Supplementary Note: Side-chain chemistry at the interface between an antibody Fv and a 4Fe-4S dicluster domain protein

The surface considered here poses a mixed chemical problem. Several arginines give it positive charge, yet between them lie a proline, a phenylalanine, small aliphatic residues and a lone aspartate. A binder must therefore answer positive charge, cover greasy patches and satisfy one acidic group, all within a small area. The target is the 4Fe-4S dicluster domain-containing protein from Hydrogenophaga, a member of a family whose cysteines typically hold iron-sulfur clusters. Every structure and binding effect described here is a computed prediction; none has been measured in the laboratory.

Target sequence: MASPESRKALPVIDPARCTGCGWCVGVCPPRVLSLHAVPDWQKKSHLDDAAGCTGCARCAVRCPFDAIAMRRIPDPPPGC

The binder is an antibody Fv with a heavy and a light chain, each numbered sequentially from its first residue.

Starting design: VH: QVQLQQSDAELVKPGASVKISCKASGYTFTNNNMHWAKQKPEQGLEWIGYIRPYNGYTKYNEKFKGKATLTADKSSSTAYMQLNSLTSEDSAVYFCKRSLYGHWGQGTTLTVSS VL: DIQMTQSPASLSVSVGETVTITCRASENIYYNLAWYQQKQGKSPQLLVYAADNLEDGVPSRFSGSGSGTQYSLKINSLQSEDFGSYYCQHHDFDLSTFGGGTRLEIK

The two are predicted to dock like this:
């Protein structure tokens, strides 16, 4: 893994692709993902604790609906 | 174990259509997207699109819209890809694959010859 | 549309050498890149996902790196079973683009 803070890869869940199947919750070793209720009696995966995420990408690789991509957050621009 | 068994190689004439099958076993067919890819000799891989067997939703690479049609039969756990208006440019090996990072079928060779 | 340019197209090397294969994207792809190995007559097999994560069961002599628009697969101390073709794949969730491939041949 690269830097411990802003440069680690974090899962981004696309709610339109996510079916709420829960596979990502089960495969996440630090258990930083959960299902959150959304309208129309649906549940979608959500990253609850970004600081606890190790960036291992198991959630993205194991998502059967291809709803998760890992993103690394770039450094903020200077002077912001 | 997870297995994707594709239909046999096809030899067809230009202008015809072909339907390639991909029978899934070892997992719940409706709980995964099914992707398709094309591989021409010496030209590498192209992503065609996917189907979500649960509800029939499809998404296609723009290059293959109108060329490929993806369907799925939940009762037989089988995904299909129909290729229309075949030309020699459609000669390739076609793969199905379970989700983006999942298992691949063995490939189906399509030869379009006049 | 994102284009993936993979280089080199082919490479002739000896067992024990170190090899680097590169993929360049037409725009920032934010580590959404995988590497595959394909033996002749076989289906592709995943080696690396999310740019630098090694798939379970893949030997540690394989490694991925990169950021932004440029990504690399490195094979240290190449073994005879490593010869074959290698492809990068960019994916944005369920959308996908492959690189042109690299054929790795024994010298």
């Amino acid at each position: 893994m690269a830097s411990p803070e802003s440069r680690k890869a974090l899962p981004v869940i696309d709610p339109a692709r996510c079916t709420g199947c829960g596979w990502c919750v089960g495969v996440c070793p630090p258990r930083v993902l959960s299902l959150h209720a959304v309208p129309d009696w649906q549940k979608k995966s959500h990253l609850d604790d970004a600081a606890g995420c190790t960036g291992c990408a198991r959630c993205a690789v194991r998502c059967p609906f291809d709803a998760i991509a890992m993103r690394r957050i770039p450094d903020p621009p200077p002077g912001c | 174990q997870v297995q994707l068994q594709q239909s046999d190689a096809e030899l067809v004439k230009p202008g015809a259509s072909v339907k390639i099958s991909c029978k899934a076993s070892g997992y719940t067919f409706t709980n995964n997207n099914m992707h398709w890819a094309k591989q021409k000799p010496e030209q590498g891989l192209e992503w065609i699109g996917y189907i979500r067997p649960y509800n029939g939703y499809t998404k296609y690479n723009e290059k293959f819209k109108g060329k490929a049609t993806l369907t799925a039969d939940k009762s037989s756990s089988t995904a299909y890809m129909q290729l229309n208006s075949l030309t020699s440019e459609d000669s390739a090996v076609y793969f199905c694959k379970r989700s983006l990072y999942g298992h691949w079928g063995q490939g189906t060779t399509l030869t379009v010859s006049s | 549309d994102i284009q993936m340019t993979q280089s080199p197209a082919s490479l002739s090397v000896s067992v024990g050498e170190t090899v680097t294969i590169t993929c360049r994207a037409s725009e920032n792809i934010y580590y959404n890149l995988a590497w595959y190995q394909q033996k002749q007559g076989k289906s592709p097999q995943l080696l690396v996902y999310a740019a630098d994560n090694l798939e379970d069961g893949v030997p540690s002599r394989f490694s991925g790196s990169g950021s932004g628009t440029q990504y690399s697969l490195k094979i240290n101390s190449l073994q005879s079973e490593d010869f074959g073709s290698y492809y990068c794949q960019h994916h944005d969730f369920d959308l996908s683009t492959f690189g042109g491939g690299t054929r790795l041949e024994i010298k």

In the starting model, the heavy chain covers target Pro64, Phe65 and Asp66, chiefly through Asn33, His35, Arg52 and Ser99. The light chain faces the arginines: its Asp92 and Asp94 form salt bridges with target Arg71 and Arg17, while Phe93 packs among Val12, Asp14, Arg17, Ala67, Ile68 and Ala69. Each step below changes the best design so far.

The first step changes heavy asparagine 32 to phenylalanine. This CDR-H1 residue packs against target Pro64. The predicted picture for the phenylalanine variant is that it binds the target about the same, so the starting design stays the best. Phe32 still packs on Pro64. Elsewhere light Glu55 gains a salt bridge with target Arg62, while heavy Ser99 loses its hydrogen bond to the backbone of Pro64; these shifts may roughly cancel.

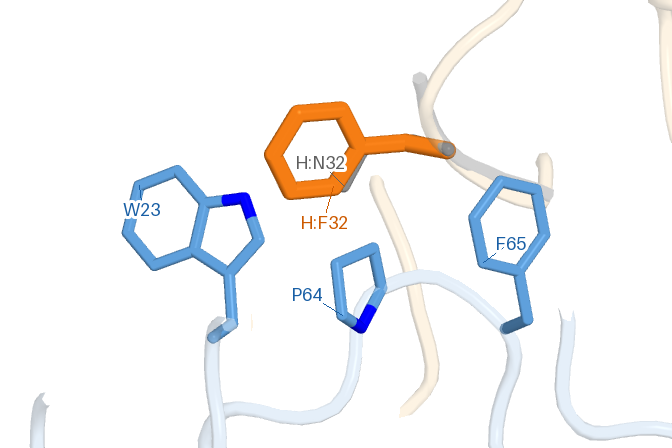
Heavy asparagine 32 to phenylalanine near target Trp23, Pro64 and Phe65, with the old side chain gray, the new one orange and the target blue. Dashes in these pictures mark polar contacts in a single prediction; the description keeps to bonds found in a majority of the models.

The next step combines three changes: heavy threonine 30 to tyrosine, heavy tyrosine 101 to leucine, and light aspartate 94 to glutamate. Thr30 only grazes target Phe65, Tyr101 in CDR-H3 packs on Val61, and Asp94 in CDR-L3 pairs with Arg17. The triple variant should bind the target less tightly than the best design so far, by prediction, and is not kept. The model gives no dependable placement for the new side chains, so the loss cannot be assigned to any one of them.

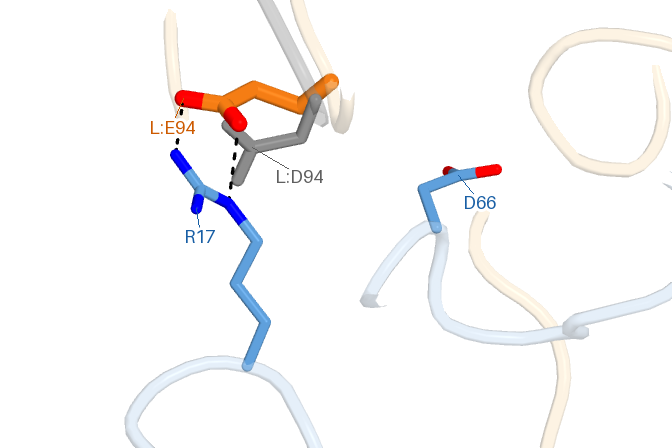
Light aspartate 94 to glutamate, with target Arg17 and Asp66.

Light tyrosine 49 to leucine comes next. Tyr49 is a framework residue that packs on target Ala57 and Val61. The likely effect of the change is that predicted binding gets neither stronger nor weaker, and the starting design is retained. Leu49 keeps Val61 but not Ala57, while light Tyr31 now packs on Ala9 and light Glu55 pairs with Arg62. A smaller greasy side chain probably suffices beside a valine.

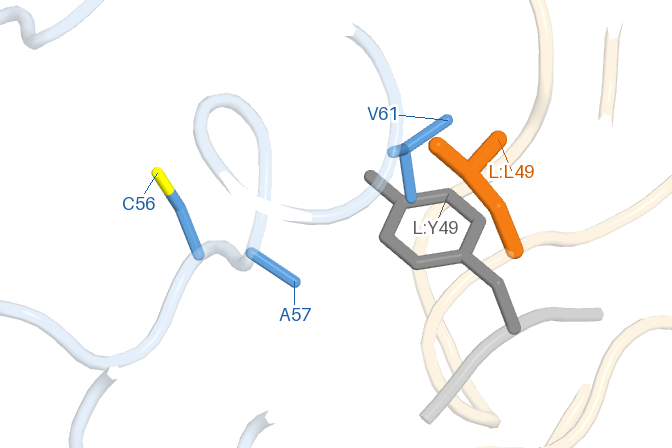
Light tyrosine 49 to leucine, with target Cys56, Ala57 and Val61.

The following step changes heavy leucine 100 to glycine, in CDR-H3. Leu100 makes a hydrogen bond to target Asp66 through its backbone; its side chain has no listed contact. If this change were made, binding would probably be improved, and the glycine variant becomes the best design so far. Gly100 lies only lightly against Val61, Arg62, Cys63 and Pro64, and the backbone bond to Asp66 is gone. Heavy Tyr101 now packs on Arg62, although light Tyr31 and Tyr49 give up contacts with Arg72 and Ala57. Removing bulk may let the loop settle better.

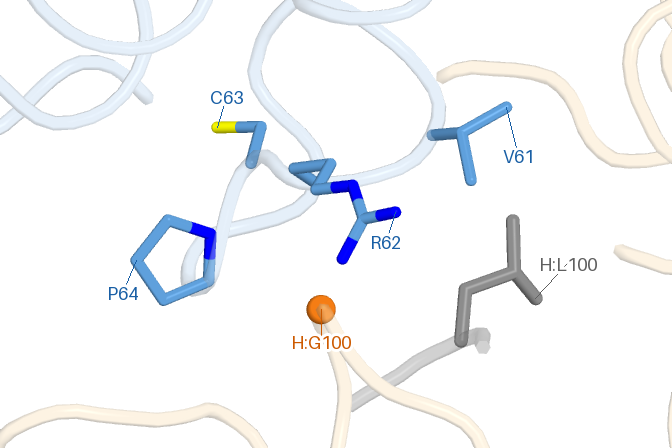
Heavy leucine 100 to glycine, the old binder laid onto the new pose, with target Val61, Arg62, Cys63 and Pro64.

Three changes are then made together: heavy asparagine 32 to tyrosine, heavy tyrosine 54 to glycine, and light asparagine 32 to aspartate. Heavy Asn32 packs on target Pro64, Tyr54 in CDR-H2 packs on Thr19 and Phe65, and light Asn32 in CDR-L1 has no steady contact. Annotation for the set: affinity-neutral, as predicted. The glycine 100 design remains the best. Heavy Tyr32 keeps Pro64, Gly54 touches nothing steadily, and light Asp32 packs on Val61. Gains and losses may offset one another, but the set does not separate them.

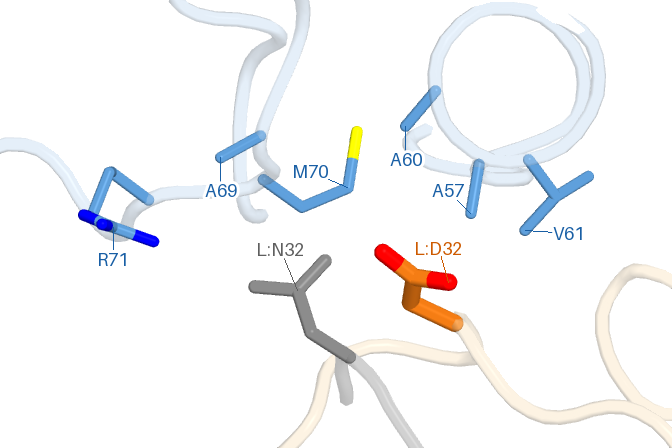
Light asparagine 32 to aspartate, with target Ala57, Ala60, Val61, Ala69, Met70 and Arg71.

Heavy tyrosine 101 to phenylalanine removes a single hydroxyl from a side chain that packs on target Arg62. In the model, the phenylalanine variant binds the target about the same, and it is not carried forward. Phe101 packs on Trp23 instead. One aromatic contact seems to stand in for the other.

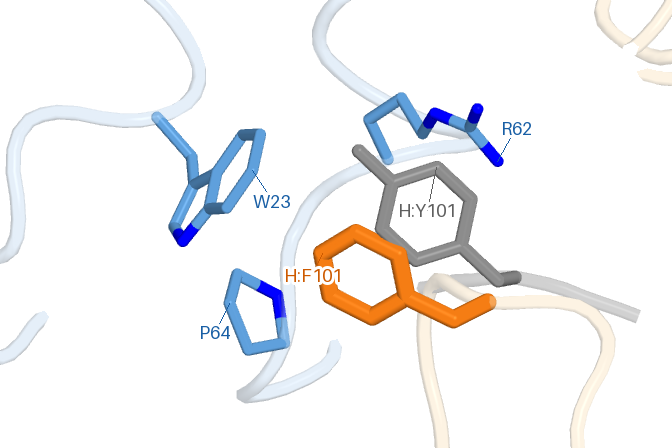
Heavy tyrosine 101 to phenylalanine, with target Trp23, Arg62 and Pro64.

Another triple follows: heavy asparagine 32 to leucine, light aspartate 92 to glycine, and light phenylalanine 93 to leucine. Heavy Asn32 packs on target Pro64, Asp92 forms a salt bridge with Arg71, and Phe93 fills the patch from Val12 to Ala69. This variant should bind the target far less tightly than the best design so far, according to the prediction, and is dropped. None of the three new residues has a trustworthy placement. Loss of negative charge and of an aromatic ring are both plausible causes, but the combination cannot tell them apart.

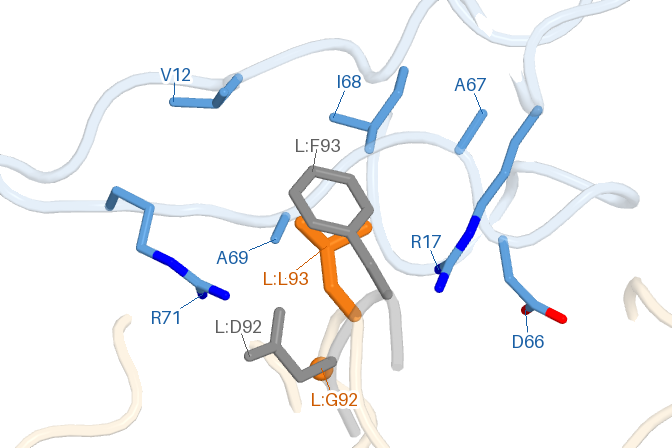
Light phenylalanine 93 to leucine and light aspartate 92 to glycine, with target Val12, Arg17, Asp66, Ala67, Ile68, Ala69 and Arg71.

Light tyrosine 49 is next changed to serine. In the current best design, Tyr49 packs only on target Val61. The likely effect is that predicted binding gets neither stronger nor weaker, and Tyr49 stays. Ser49 makes only a slight approach to Val61, which suggests that the tyrosine ring contributes little net benefit.

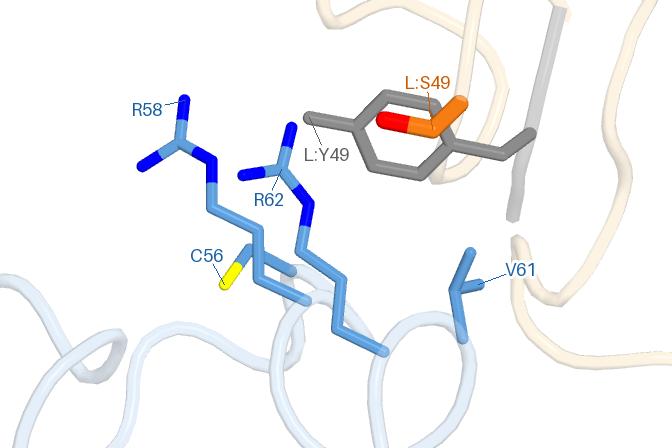
Light tyrosine 49 to serine, with target Cys56, Arg58, Val61 and Arg62.

Heavy glycine 100 to threonine revisits CDR-H3, where the glycine rests lightly on target Val61, Arg62, Cys63 and Pro64. If this change were made, predicted binding would probably be compromised, so glycine is retained. Thr100 does form hydrogen bonds to Asp66, through its backbone and its side chain, but heavy Arg52 stops packing on Arg17 and heavy Tyr101 leaves Arg62. The added bulk may cost more than the new bonds return.

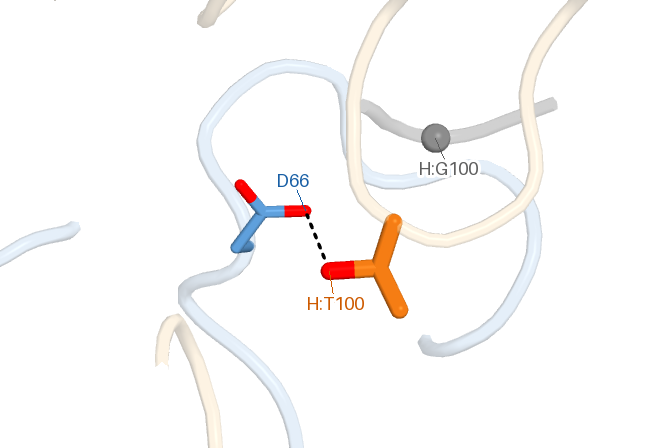
Heavy glycine 100 to threonine, the old binder laid onto the new pose, with target Asp66.

The same glycine, with the same light contacts, is changed to phenylalanine. Annotation for heavy glycine 100 to phenylalanine: strongly affinity-reducing, as predicted. Glycine is kept. The model offers no reliable pose for Phe100; a large aromatic ring is probably too big for this place in the loop.

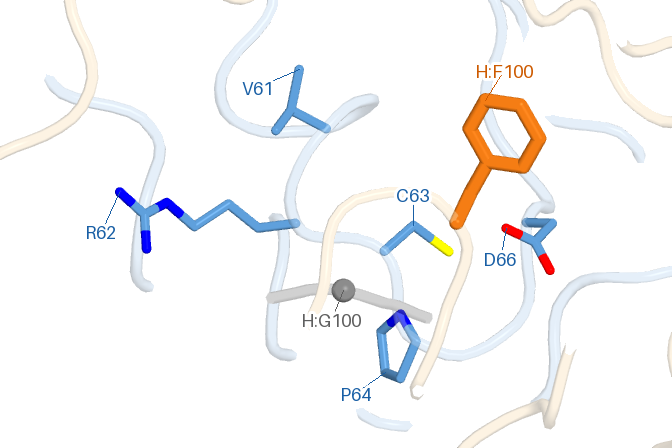
Heavy glycine 100 to phenylalanine, the variant laid onto the earlier design's pose, with target Val61, Arg62, Cys63, Pro64 and Asp66.

Heavy asparagine 33 to aspartate alters a busy CDR-H1 residue. Asn33 shares a backbone-to-backbone hydrogen bond with target Pro64, and its side chain bonds to the backbone of Phe65 and to Asp66 while packing on Phe65. The aspartate variant is predicted to bind the target far worse, and it is rejected. No credible placement emerges for Asp33. Its negative charge would likely be repelled by Asp66, whereas the neutral amide of asparagine is not.

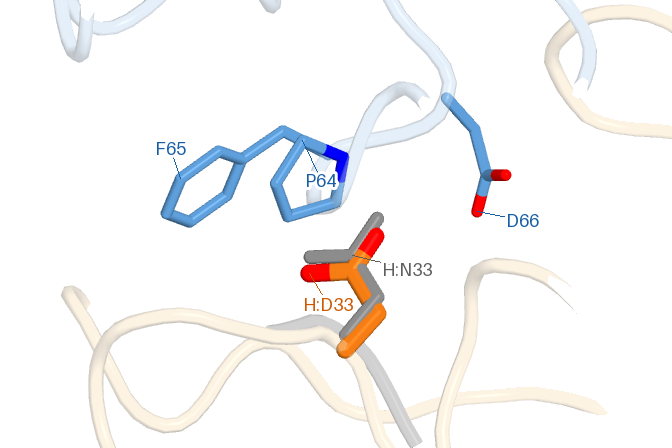
Heavy asparagine 33 to aspartate, with target Pro64, Phe65 and Asp66.

Light aspartate 92 to glycine now appears alone. Asp92 forms a salt bridge with target Arg71. The glycine variant should bind the target less tightly than the best design so far, by prediction, so aspartate stays. The new residue is not placed with confidence, but glycine has no side chain to answer the charge of Arg71, which is the probable reason.

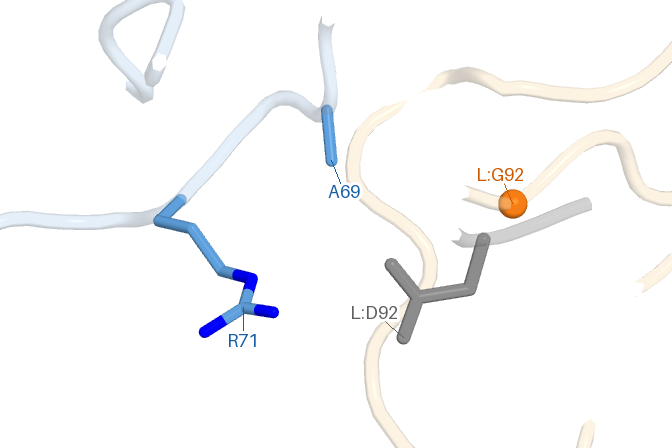
Light aspartate 92 to glycine, with target Ala69 and Arg71.

Three changes follow together: heavy tyrosine 54 to glycine, heavy glycine 100 to threonine, and light aspartate 94 to tyrosine. Tyr54 packs on target Thr19 and Phe65, Gly100 lies lightly against Val61 to Pro64, and Asp94 pairs with Arg17. The likely effect is that predicted binding gets weaker, and none of the three is kept. Threonine 100 alone was already predicted to be unfavorable, but with no dependable pose here, the shares of the other two remain unknown.

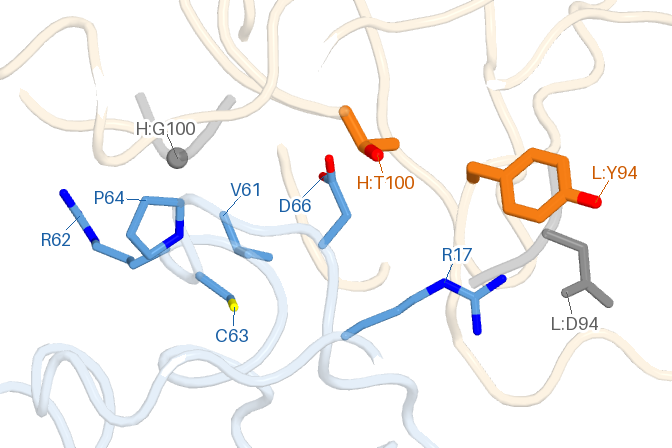
Light aspartate 94 to tyrosine and heavy glycine 100 to threonine, the variant laid onto the earlier design's pose, with target Arg17, Val61, Arg62, Cys63, Pro64 and Asp66.

Light asparagine 32 to threonine changes a CDR-L1 residue that has no steady contact with the target. If this change were made, binding would probably be improved, and threonine 32 joins glycine 100 in the best design so far. Thr32 packs on target Val61 and Met70, while light Tyr30 leaves Arg72. Threonine's methyl group probably suits these greasy neighbors better than a polar amide.

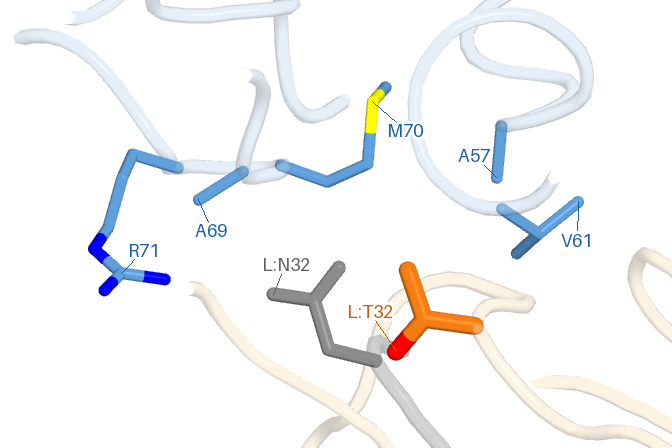
Light asparagine 32 to threonine, with target Ala57, Val61, Ala69, Met70 and Arg71.

Heavy glycine 100 to serine tests a small polar residue where the glycine only brushes target Val61, Arg62 and Cys63. Annotation for this change: affinity-neutral, as predicted; glycine remains. Ser100 bonds to Asp66 through both backbone and side chain, and light Ala50 packs on Val61, but light His91 loses its own hydrogen bond to Asp66. The new polar contacts may simply replace an old one.

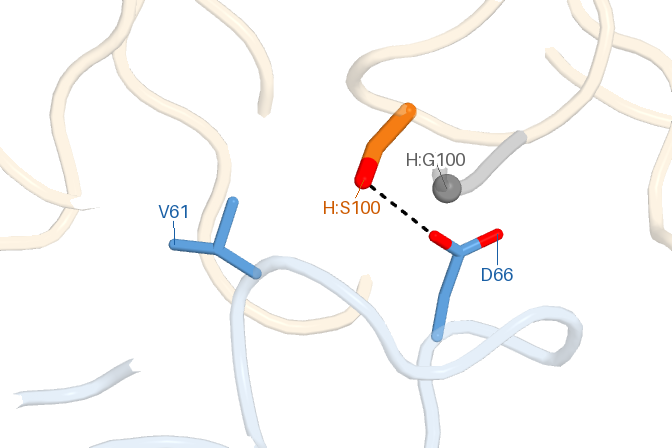
Heavy glycine 100 to serine, the old binder laid onto the new pose, with target Val61 and Asp66.

Light aspartate 94 to tyrosine is now made alone, replacing the partner of target Arg17. The tyrosine variant is predicted to bind the target worse, and aspartate is retained. Tyr94 only skims Arg17 and Arg71. Heavy Tyr50 gains a hydrogen bond to Arg17 and packs on Asp66, and light Tyr30 packs on Arg72, yet these do not make up the deficit. Loss of the negative charge beside Arg17 is the likely reason.

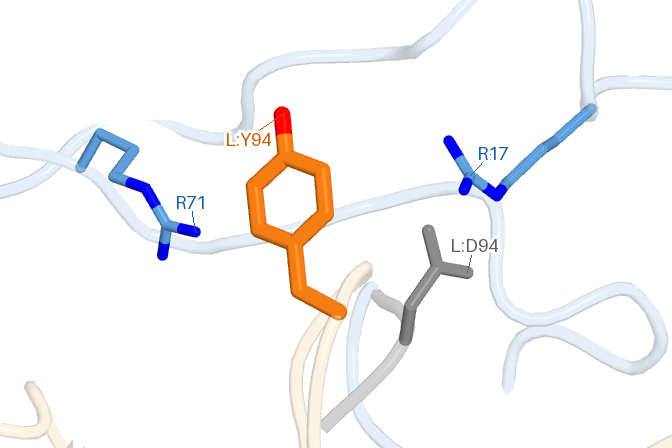
Light aspartate 94 to tyrosine, with target Arg17 and Arg71.

The next set comprises heavy serine 99 to threonine, heavy tyrosine 101 to phenylalanine, and light threonine 32 to isoleucine. Ser99 packs on target Pro64 and bonds to its backbone; Tyr101 now bonds to Trp23 and packs on Trp23 and Arg62; Thr32 packs on Val61 and Met70. The variant should bind the target less tightly than the best design so far, by prediction, and is set aside. Thr99 packs on Pro64 and Asp66 and bonds to Asp66, Phe101 keeps only Trp23, and Ile32 retains both of its neighbors. Heavy Gly100 also gains a backbone hydrogen bond to Arg62, and light Ala50 packs on Val61. These contacts do not explain the loss or identify its source.

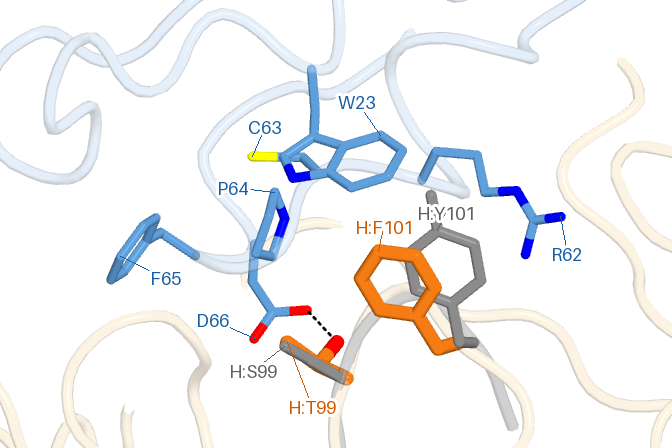
Heavy serine 99 to threonine and heavy tyrosine 101 to phenylalanine, with target Trp23, Arg62, Cys63, Pro64, Phe65 and Asp66.

A further set comprises heavy tyrosine 54 to aspartate, heavy tyrosine 101 to phenylalanine, and light leucine 95 to serine. Tyr54 barely reaches target Phe65, Tyr101 bonds to Trp23 and packs on Trp23 and Arg62, and Leu95 in CDR-L3 has no steady contact. The likely effect is that predicted binding gets stronger, and all three changes are carried forward. Neither Asp54 nor Ser95 touches the target steadily, and Phe101 packs on Trp23. Heavy Tyr50 gains a hydrogen bond to Arg17 and packs on Asp66, while the Ser99 side chain exchanges the Pro64 backbone for Asp66. An added negative charge may suit this arginine-rich surface, but the three contributions are not separated.

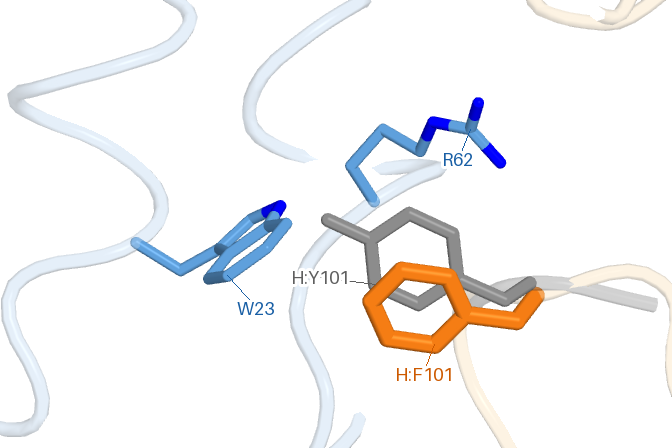
Heavy tyrosine 101 to phenylalanine, with target Trp23 and Arg62.

This last variant is the overall best, and its binding is predicted to be far stronger than that of the starting design. It carries heavy glycine 100, aspartate 54 and phenylalanine 101, with light threonine 32 and serine 95.

Final design: VH: QVQLQQSDAELVKPGASVKISCKASGYTFTNNNMHWAKQKPEQGLEWIGYIRPDNGYTKYNEKFKGKATLTADKSSSTAYMQLNSLTSEDSAVYFCKRSGFGHWGQGTTLTVSS VL: DIQMTQSPASLSVSVGETVTITCRASENIYYTLAWYQQKQGKSPQLLVYAADNLEDGVPSRFSGSGSGTQYSLKINSLQSEDFGSYYCQHHDFDSSTFGGGTRLEIK

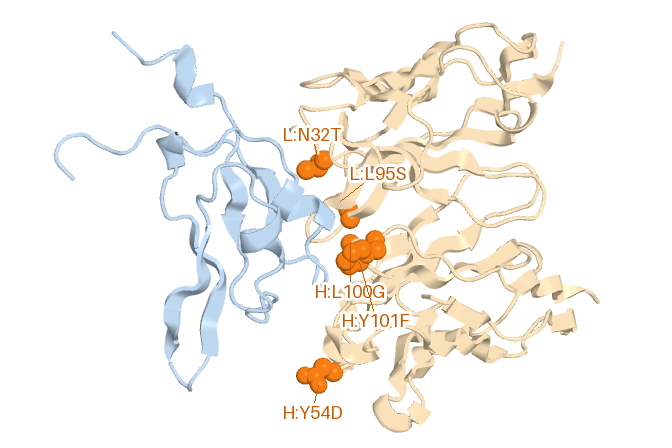
The whole final complex, target pale blue and binder pale orange, with the side chains that differ from the starting design as orange spheres.

What this target wants from a binder, as far as the predictions go, is first a heavy chain that handles the stretch from Pro64 to Asp66. Position 33 favors a neutral asparagine that can hydrogen-bond there, and an aspartate should be avoided. Position 100 favors very little bulk: glycine is preferred to leucine, serine is tolerated, threonine is unfavorable and phenylalanine strongly so. Hydrogen bonds to Asp66 do not by themselves rescue a larger residue. Position 101 accepts tyrosine or phenylalanine, either of which can pack on Trp23; leucine there was seen only within a losing set. Heavy position 32 tolerates phenylalanine, so its exact side chain appears less critical.

The light chain should supply negative charge to the arginines. Aspartate is favored at position 92, opposite Arg71, and at position 94 over tyrosine, although the final model no longer lists a direct contact between Asp94 and Arg17. Phenylalanine 93 fills a broad patch and is sensibly kept, but its replacement was never tested alone. Threonine at position 32 is favored over asparagine beside Val61 and Met70, while isoleucine remains unresolved. Position 49 is permissive, accepting leucine or serine at little predicted cost. The benefit of aspartate 54 and serine 95 is known only in combination with phenylalanine 101, so each deserves a separate test before it is treated as a rule.